# Reading a Binder Interface, One Mutant at a Time

The target is a DUF3224 domain-containing protein from Haloferax.

Target sequence: MSPHPNRRTGATHARGHTSTRRALLRVIGGTALLGSVPAVASAQQPQMGTGTGQITNLEITNTRYADGVRHEDRHLEGTISGTLDGTFEEDVSGTVFPSGRVVLHGTMTFTGQVADCGTGTLHLKVSGQGTVTDPAGPIVDSTVRVVDQAANTLNVTGQGTVRQEGPNLSYDVQYRCR

Starting binder sequence: DTIEMARRIAREVHEEYPDFKLSIEFAFPDKKGNTRFTGILKNLKTGRYFVAFIKVKPGSTDFEMKTKEVKTDN

Co-folded model of the target and the binder:
């Protein structure tokens, strides 16, 4: 079973057969010998992406205090620009300590274009920590990772970091198209 | 200035309702250009907490506030 000799991986060199009159045409498809250089396989290095975003909607779907600690569930929506260009929705659960420290985790659904990889939907896990201060708002550093590949309509993998400062986001990601 | 607006709103709420303290924790522009704030309103006498949702229309210094009481449990 050859792995994926898809559009990105040129043929792994199949040991040639030669035929008399047409062997040169197949070899001259010329690509067979040059194709022994695995240039397509070497294109599996992650690419780097950057950009910004903005939160444009927030819904606090649950809040409670227990032992002086606030627990919140939030639904957020917004826009993303740069290497990722589109919109997002995010559902997070967070804990806000009396000091203003926050930890959070959740899921994000991105819909839009990823560089030259195409347009579609990605699901990501989000995990972060930071602070919330009156009135400056949140400063949160999060990690994100593409998950749920079978549900995604883009064949993209990757992970990265997101910094939130109030409603504004900046991100750096490593990603790979398939 | 969104930070100064938040400070003013919190101050006005406390001046009008001295038993309450509003802490504004987040601000964002909605799709219609309003400035929205969220925060925590605490009743200083009872210790009860409320989530506050605030909207300021473009160009206005007036604000609208809605609150919802937060459960306290262990």
């Amino acid at each position: 079973m050859s792995p994926h000799p898809n559009r990105r991986t040129g043929a792994t060199h199949a040991r040639g057969h030669t035929s008399t009159r047409r062997a040169l045409l197949r070899v001259i498809g010329g690509t067979a010998l040059l194709g022994s250089v695995p240039a397509v396989a070497s294109a599996q290095q992650p690419q780097m992406g950057t950009g910004t975003g903005q939160i444009t909607n927030l819904e606090i779907t649950n809040t409670r205090y227990a032992d002086g600690v606030r627990h919140e569930d939030r639904h957020l929506e917004g826009t993303i620009s740069g290497t990722l260009d589109g919109t997002f929705e995010e559902d997070v659960s967070g804990t806000v300590f009396p000091s203003g420290r926050v930890v959070l985790h959740g899921t994000m659904t991105f819909t839009g274009q990823v560089a030259d990889c195409g347009t579609g939907t990605l699901h990501l896990k989000v995990s972060g920590q930071g602070t919330v201060t009156d009135p400056a708002g949140p400063i949160v550093d999060s990690t994100v990772r593409v998950v749920d590949q079978a549900a995604n309509t883009l064949n993209v993998t990757g992970q990265g970091t997101v910094r939130q400062e109030g409603p504004n986001l900046s991100y750096d990601v490593q990603y790979r198209c398939r | 200035d969104t930070i100064e607006m938040a400070r003013r709103i919190a101050r006005e709420v406390h001046e009008e309702y001295p038993d309450f303290k509003l802490s504004i924790e987040f601000a964002f522009p909605d799709k219609k250009g309003n400035t929205r704030f969220t925060g925590i309103l605490k009743n200083l006498k009872t210790g009860r907490y409320f989530v506050a949702f605030i909207k300021v229309k473009p160009g206005s210094t007036d604000f609208e506030m809605k609150t919802k009481e937060v459960k306290t449990d262990n």

Structures and outcomes alike are computed from models of the interface; none has been measured in an experiment.

## R7I + A27G + Y49H

Weaker or stronger: the binder with R7I + A27G + Y49H?

The starting design is the best design so far. In it, R7 on helix 1 and A27 on strand 1 only graze the target, at P135 and P167. Y49, on strand 3, packs against the target's Y65.

Prediction: Much weaker, so the starting design stands. I7 now rests on P135 and H49 still meets Y65, but the binder shifts and its P29 loses target residues Q54 and P167. That loss may contribute, though the three changes can't be separated.

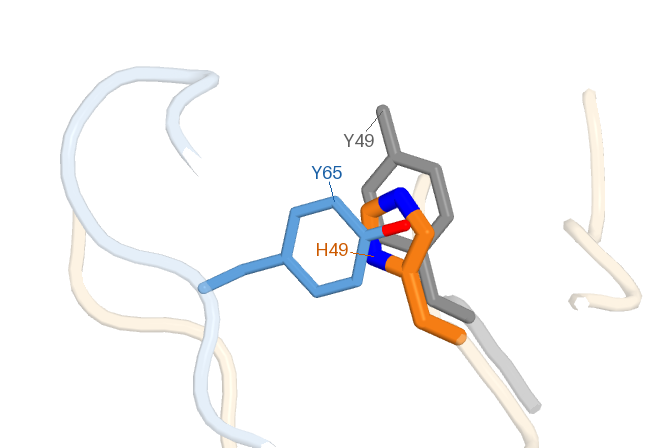
Close-up of Y49H beside target residue Y65, with the old side chain in gray, the new one in orange and the target in blue. These views use one predicted model apiece and draw its polar contacts as dashes; only those that persist from model to model count as bonds in the text.

## L22E + S23E + V70I

Is the L22E + S23E + V70I mutant worth pursuing for binding?

L22 and S23 sit on strand 1 near the target's D134, which S23 touches more firmly. V70, in the loop near the binder's end, packs on target residues T63, R64 and Y65.

Prediction: No, it is expected to bind far worse, and nothing is carried forward. I70 keeps all three of V70's contacts, while E22 finds no steady partner. E23 puts a negative charge near the negative D134, and that repulsion probably hurts, though it may not be the whole story.

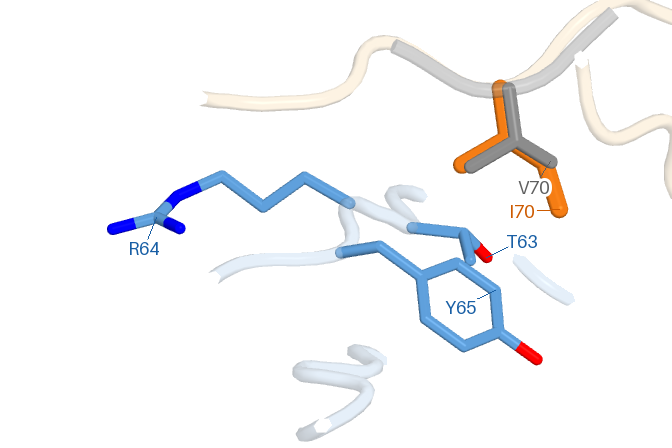
Close-up of V70I with target residues T63, R64 and Y65.

## F26K + Y49F + K71R

Does F26K + Y49F + K71R leave binding unchanged?

F26, on strand 1, packs on the target's I55, L58, P138, G166 and P167. Y49 packs on Y65, and K71, in the end loop, pairs backbone to backbone with that same Y65.

Prediction: No, binding goes down sharply, and the best design so far is kept. The model can't place this mutant with confidence, so there are no new contacts to read. Swapping a large aromatic side chain for a charged one among largely nonpolar neighbors is a likely cause, but the other two changes may share the blame.

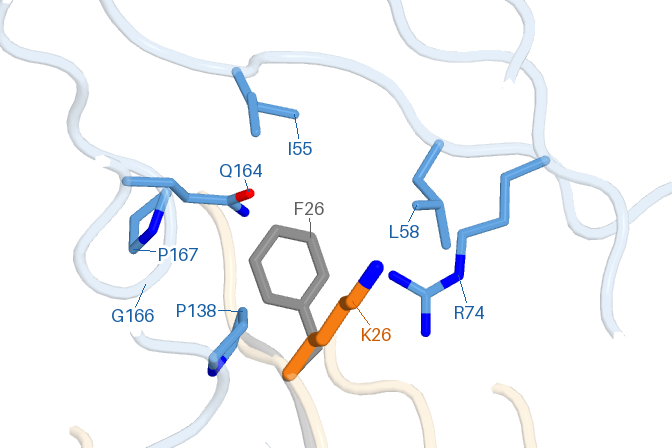
Close-up of F26K, laid onto the earlier design's pose, with target residues I55, L58, P138 and P167 among those drawn.

## E25W + I40S + D73E

Weaker or stronger: the binder with E25W + I40S + D73E?

E25, on strand 1, forms a salt bridge with the target's R70 and packs on V132. I40, on strand 2, also packs on R70. D73, in the end loop, has a salt bridge with R64 and a backbone pairing with Y65.

Prediction: Much weaker, and all three changes are dropped. No reliable docked arrangement emerges. W25 has no charge to offer R70, which may matter here; D73E at least keeps its negative charge. The trio doesn't show which change does the damage.

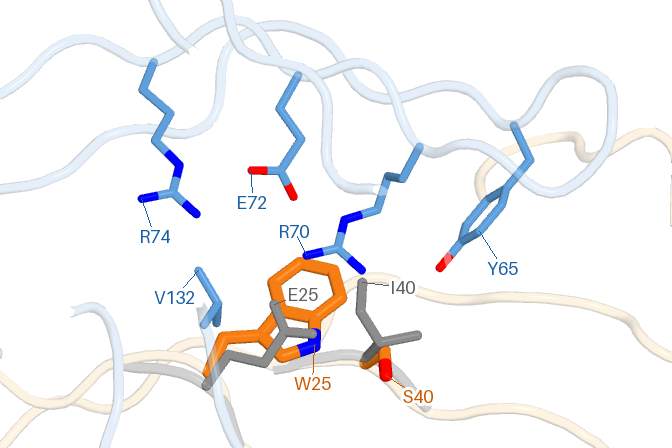
Close-up of E25W and I40S, laid onto the earlier design's pose, with target residues R70 and V132 among those drawn.

## E25R

Is the E25R mutant worth pursuing for binding?

This is a single change, so its effect can be read directly. E25 is the strand 1 residue that bridges to the target's R70 and packs on V132.

Prediction: No, it is modelled as binding far worse, and E25 stays. The new pose is too uncertain to give contacts. The simplest inference is charge: arginine replaces an attraction to R70 with a repulsion.

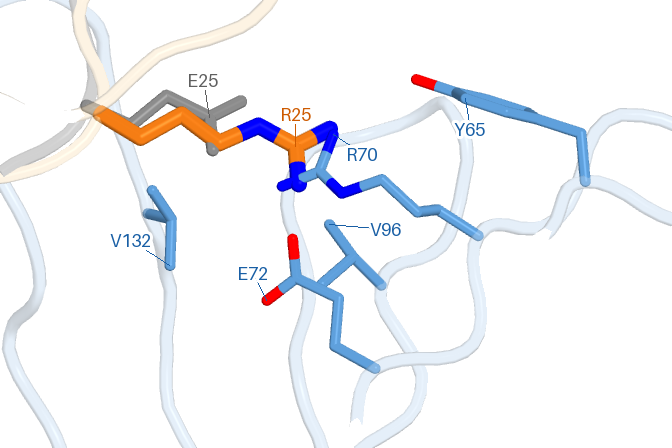
Close-up of E25R, laid onto the earlier design's pose, with target residues R70 and V132 among those drawn.

## I3W

Does I3W leave binding unchanged?

I3, on helix 1, just brushes the target's P135.

Prediction: Yes, about unchanged, so the best design so far keeps I3. W3 packs on P135, A136 and G137, and its side chain hydrogen-bonds to the backbone of P135. The binder also shifts. More contact brings no predicted gain, and the contacts don't say why.

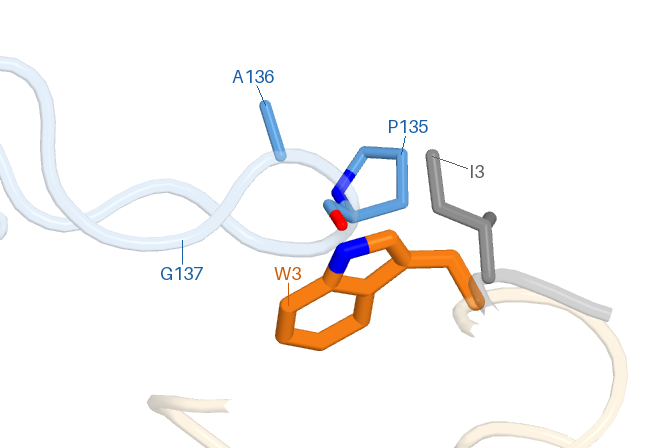
Close-up of I3W with target residues P135, A136 and G137.

## I3V + R7K + F53Q

Weaker or stronger: the binder with I3V + R7K + F53Q?

I3 and R7 both lie on helix 1 and lightly touch the target's P135. F53, on strand 3, packs on I60.

Prediction: Stronger, by a clear margin. All three changes are carried forward in the new best design so far. V3 and K7 now pack on P135, while Q53 gives up I60 and only grazes L58. The pose shifts too. Firmer contact from the helix may help, but the three changes can't be credited separately.

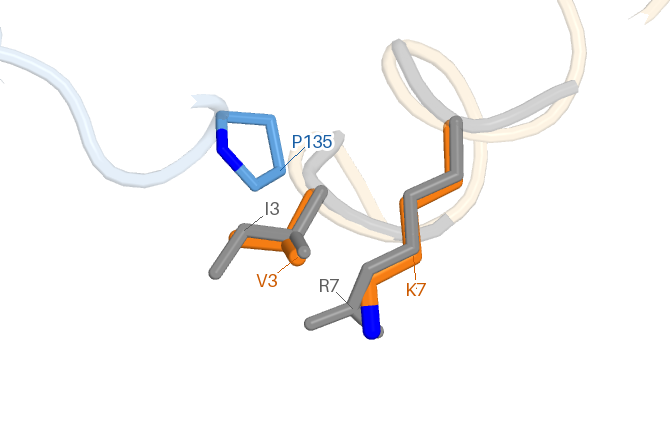
Close-up of I3V and R7K with target residue P135.

## S23K + E25A + D73S

Is the S23K + E25A + D73S mutant worth pursuing for binding?

In the updated design, S23 lightly touches the target's D134. E25 still bridges to R70 and packs on V132. D73 bridges to R64, pairs with Y65 through its backbone and packs on A66.

Prediction: No, it is expected to bind far worse, and none of the changes is kept. The modelled pose isn't trustworthy enough to list contacts. E25A and D73S together remove two negative charges that had positive partners, a plausible reason for the drop. K23 has a charge that could suit D134, but its own effect is hidden.

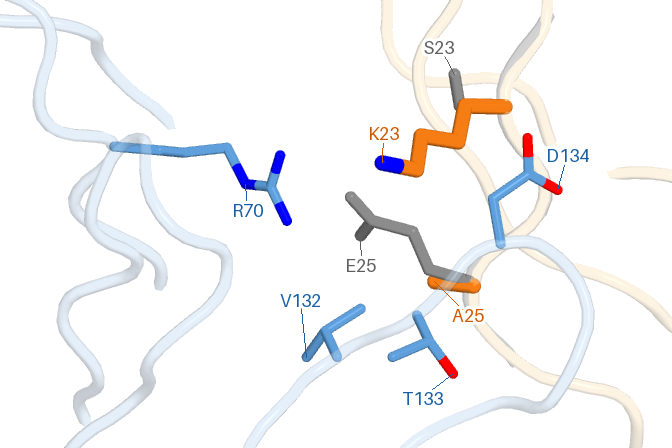
Close-up of E25A and S23K, laid onto the earlier design's pose, with target residues R70, V132, T133 and D134.

## V3L + D30Y + R36Y

Does V3L + D30Y + R36Y leave binding unchanged?

V3 packs on the target's P135. D30, at the end of strand 1, grazes T56, and R36, on strand 2, grazes N57.

Prediction: No, binding goes down by a large amount, and the best design so far is unchanged. L3 still packs on P135 and Y30 gains N57, while Y36 has no steady partner. These contacts don't explain so large a fall.

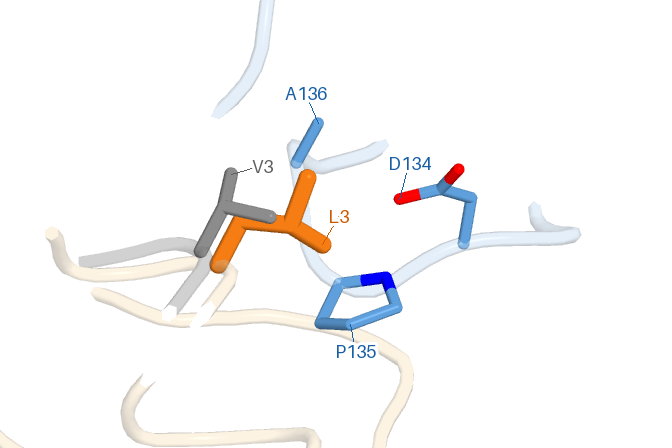
Close-up of V3L with target residues D134, P135 and A136.

## E25R in the updated design

Weaker or stronger: the binder with E25R, now that V3, K7 and Q53 are in place?

E25 has the same partners as before: a salt bridge with the target's R70 and packing on V132.

Prediction: Much weaker, so E25 is kept. This time there are contacts to read. R25 forms salt bridges with target residues E72 and D134 and packs on I60, yet it sits close to R70, which has the same charge. Elsewhere, K7 loses P135 and I40 loses R70. The new salt bridges apparently don't make up for the repulsion and the lost contacts.

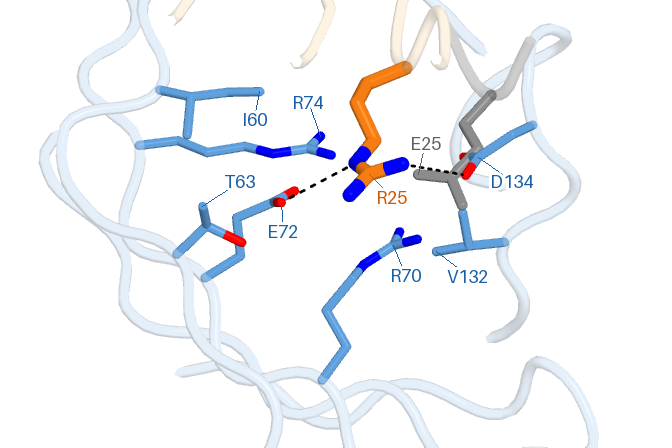
Close-up of E25R with target residues I60, R70, E72 and D134 among those drawn.

## E25A

Is the E25A mutant worth pursuing for binding?

The same glutamate, with its R70 bridge and V132 packing, is now cut back to a small neutral side chain.

Prediction: No, it is computed to bind far worse, and E25 remains. No dependable pose comes out. Alanine brings no repulsion, so losing the attraction to R70 is probably costly in itself.

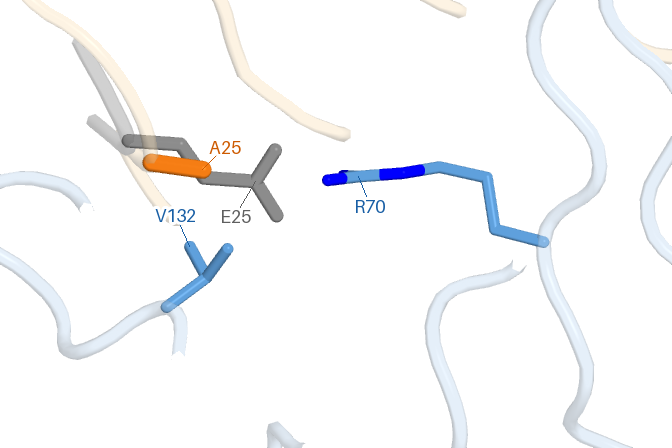
Close-up of E25A with target residues R70 and V132.

## I24H + P29Y + Y49W

Does I24H + P29Y + Y49W leave binding unchanged?

I24, on strand 1, lightly touches the target's T133, D134 and P135. P29, on the same strand, packs on Q54 and P167. Y49 packs on Y65.

Prediction: No, binding goes down a great deal, and all three changes are left behind. The pose is unresolved, so the contacts can't show which change matters most. The larger Y29 may fit poorly where proline sat, but that is only a guess.

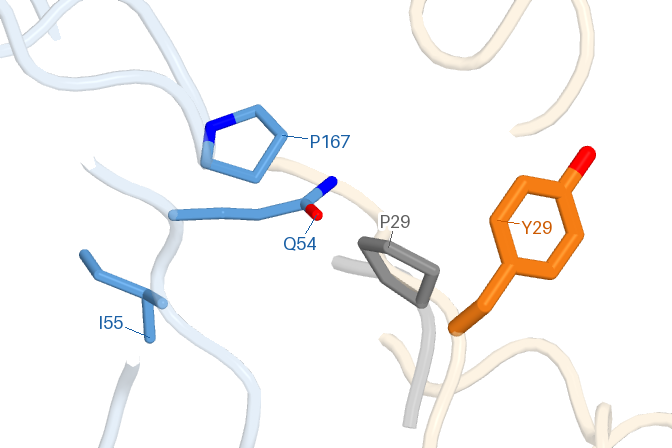
Close-up of P29Y with target residues Q54, I55 and P167.

## V70A

Weaker or stronger: the binder with V70A?

V70, in the end loop, packs on the target's T63, R64 and Y65.

Prediction: Stronger, by a clear margin, and A70 joins the best design so far. A70 keeps T63 and Y65 but gives up R64. Its neighbor K71 now packs on R64 and gains a backbone pairing with T63, while V51 adds I60. A smaller side chain may let the loop settle closer to the target.

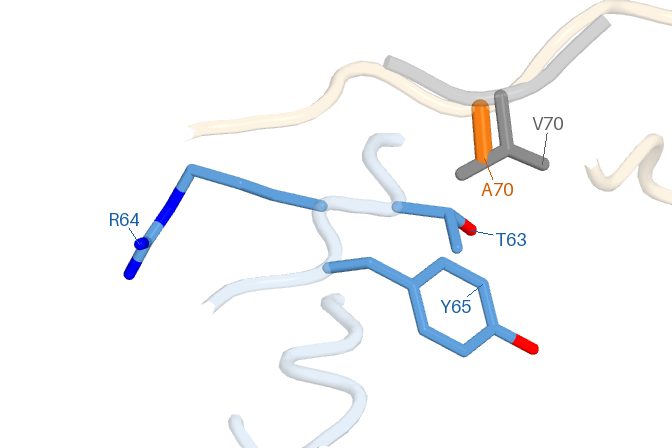
Close-up of V70A with target residues T63, R64 and Y65.

## F28G + K31V + R36W

Is the F28G + K31V + R36W mutant worth pursuing for binding?

F28, on strand 1, packs on the target's T56, N57 and L58. K31, in a loop, grazes T56 and E77, and R36 grazes N57 and L58.

Prediction: No, it is predicted to bind far worse, and the best design so far stays put. The modelled placement is unsure. Glycine has no side chain to replace the phenylalanine ring, so lost packing is a likely factor, with the other two changes unresolved.

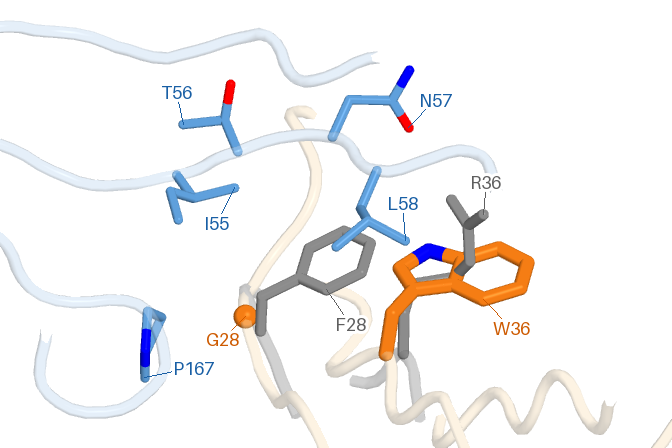
Close-up of F28G and R36W with target residues T56, N57 and L58 among those drawn.

## K7L + I24R + F26M

Does K7L + I24R + F26M leave binding unchanged?

K7 grazes the target's P135, and I24 grazes T133, D134 and P135. F26 packs on I55, L58, P138, G166 and P167.

Prediction: No, binding goes down, plainly though not drastically, and the changes are not kept. M26 holds all five of F26's contacts. L7 packs on P135, as does R24, whose backbone also hydrogen-bonds to D134. E25 adds a salt bridge with R74, while A6 loses P135. On balance the contacts don't account for the decline.

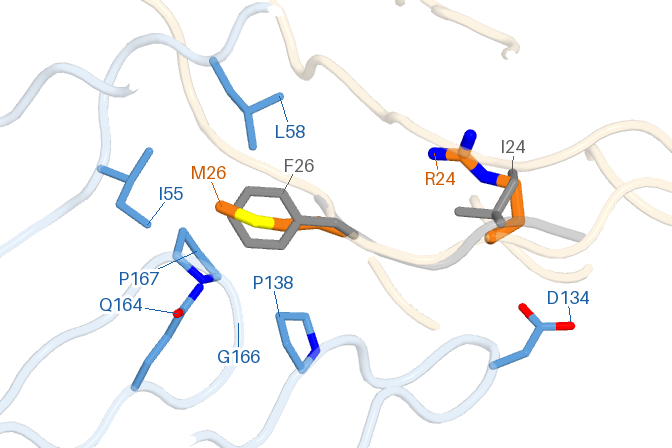
Close-up of F26M and I24R with target residues I55, L58, D134, P138 and P167 among those drawn.

## The final design

The overall best is the starting design with I3V + R7K + F53Q + V70A. It is predicted to bind far better than the start.

Final binder sequence: DTVEMAKRIAREVHEEYPDFKLSIEFAFPDKKGNTRFTGILKNLKTGRYFVAQIKVKPGSTDFEMKTKEAKTDN

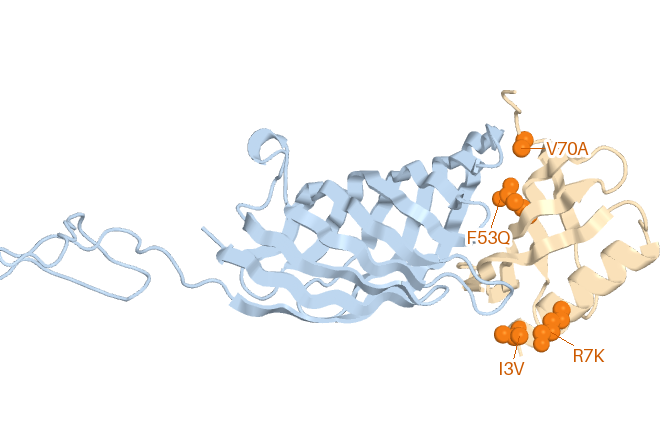
The whole final complex, with the target in pale blue, the binder in pale orange and the side chains that differ from the start as orange spheres.

## What this target wants from a binder

The predictions favor a negative charge at position 25, facing the target's R70. This is the firmest lesson: alanine and arginine each fail there as single changes. Avoid a positive charge at that spot, even one that finds new acidic partners.

Strand 1 also seems to want aromatic side chains at 26 and 28, against the target's largely nonpolar patch around I55, L58 and P167. Lysine or methionine at 26 and glycine at 28 all appear in losing mutants, but always in company, so this remains likely rather than shown. P29 and Y49 are also best left alone for now, on similarly shared evidence.

In the end loop, small is favored at 70, where alanine wins by itself. D73, which pairs with the target's R64, is worth keeping, though its changes were never tested alone. On helix 1, valine at 3 and lysine at 7 belong to a winning trio that also has glutamine at 53; their separate worth is unknown. Finally, extra contact is no guarantee: W3 touches more of the target than I3 and is predicted to gain nothing.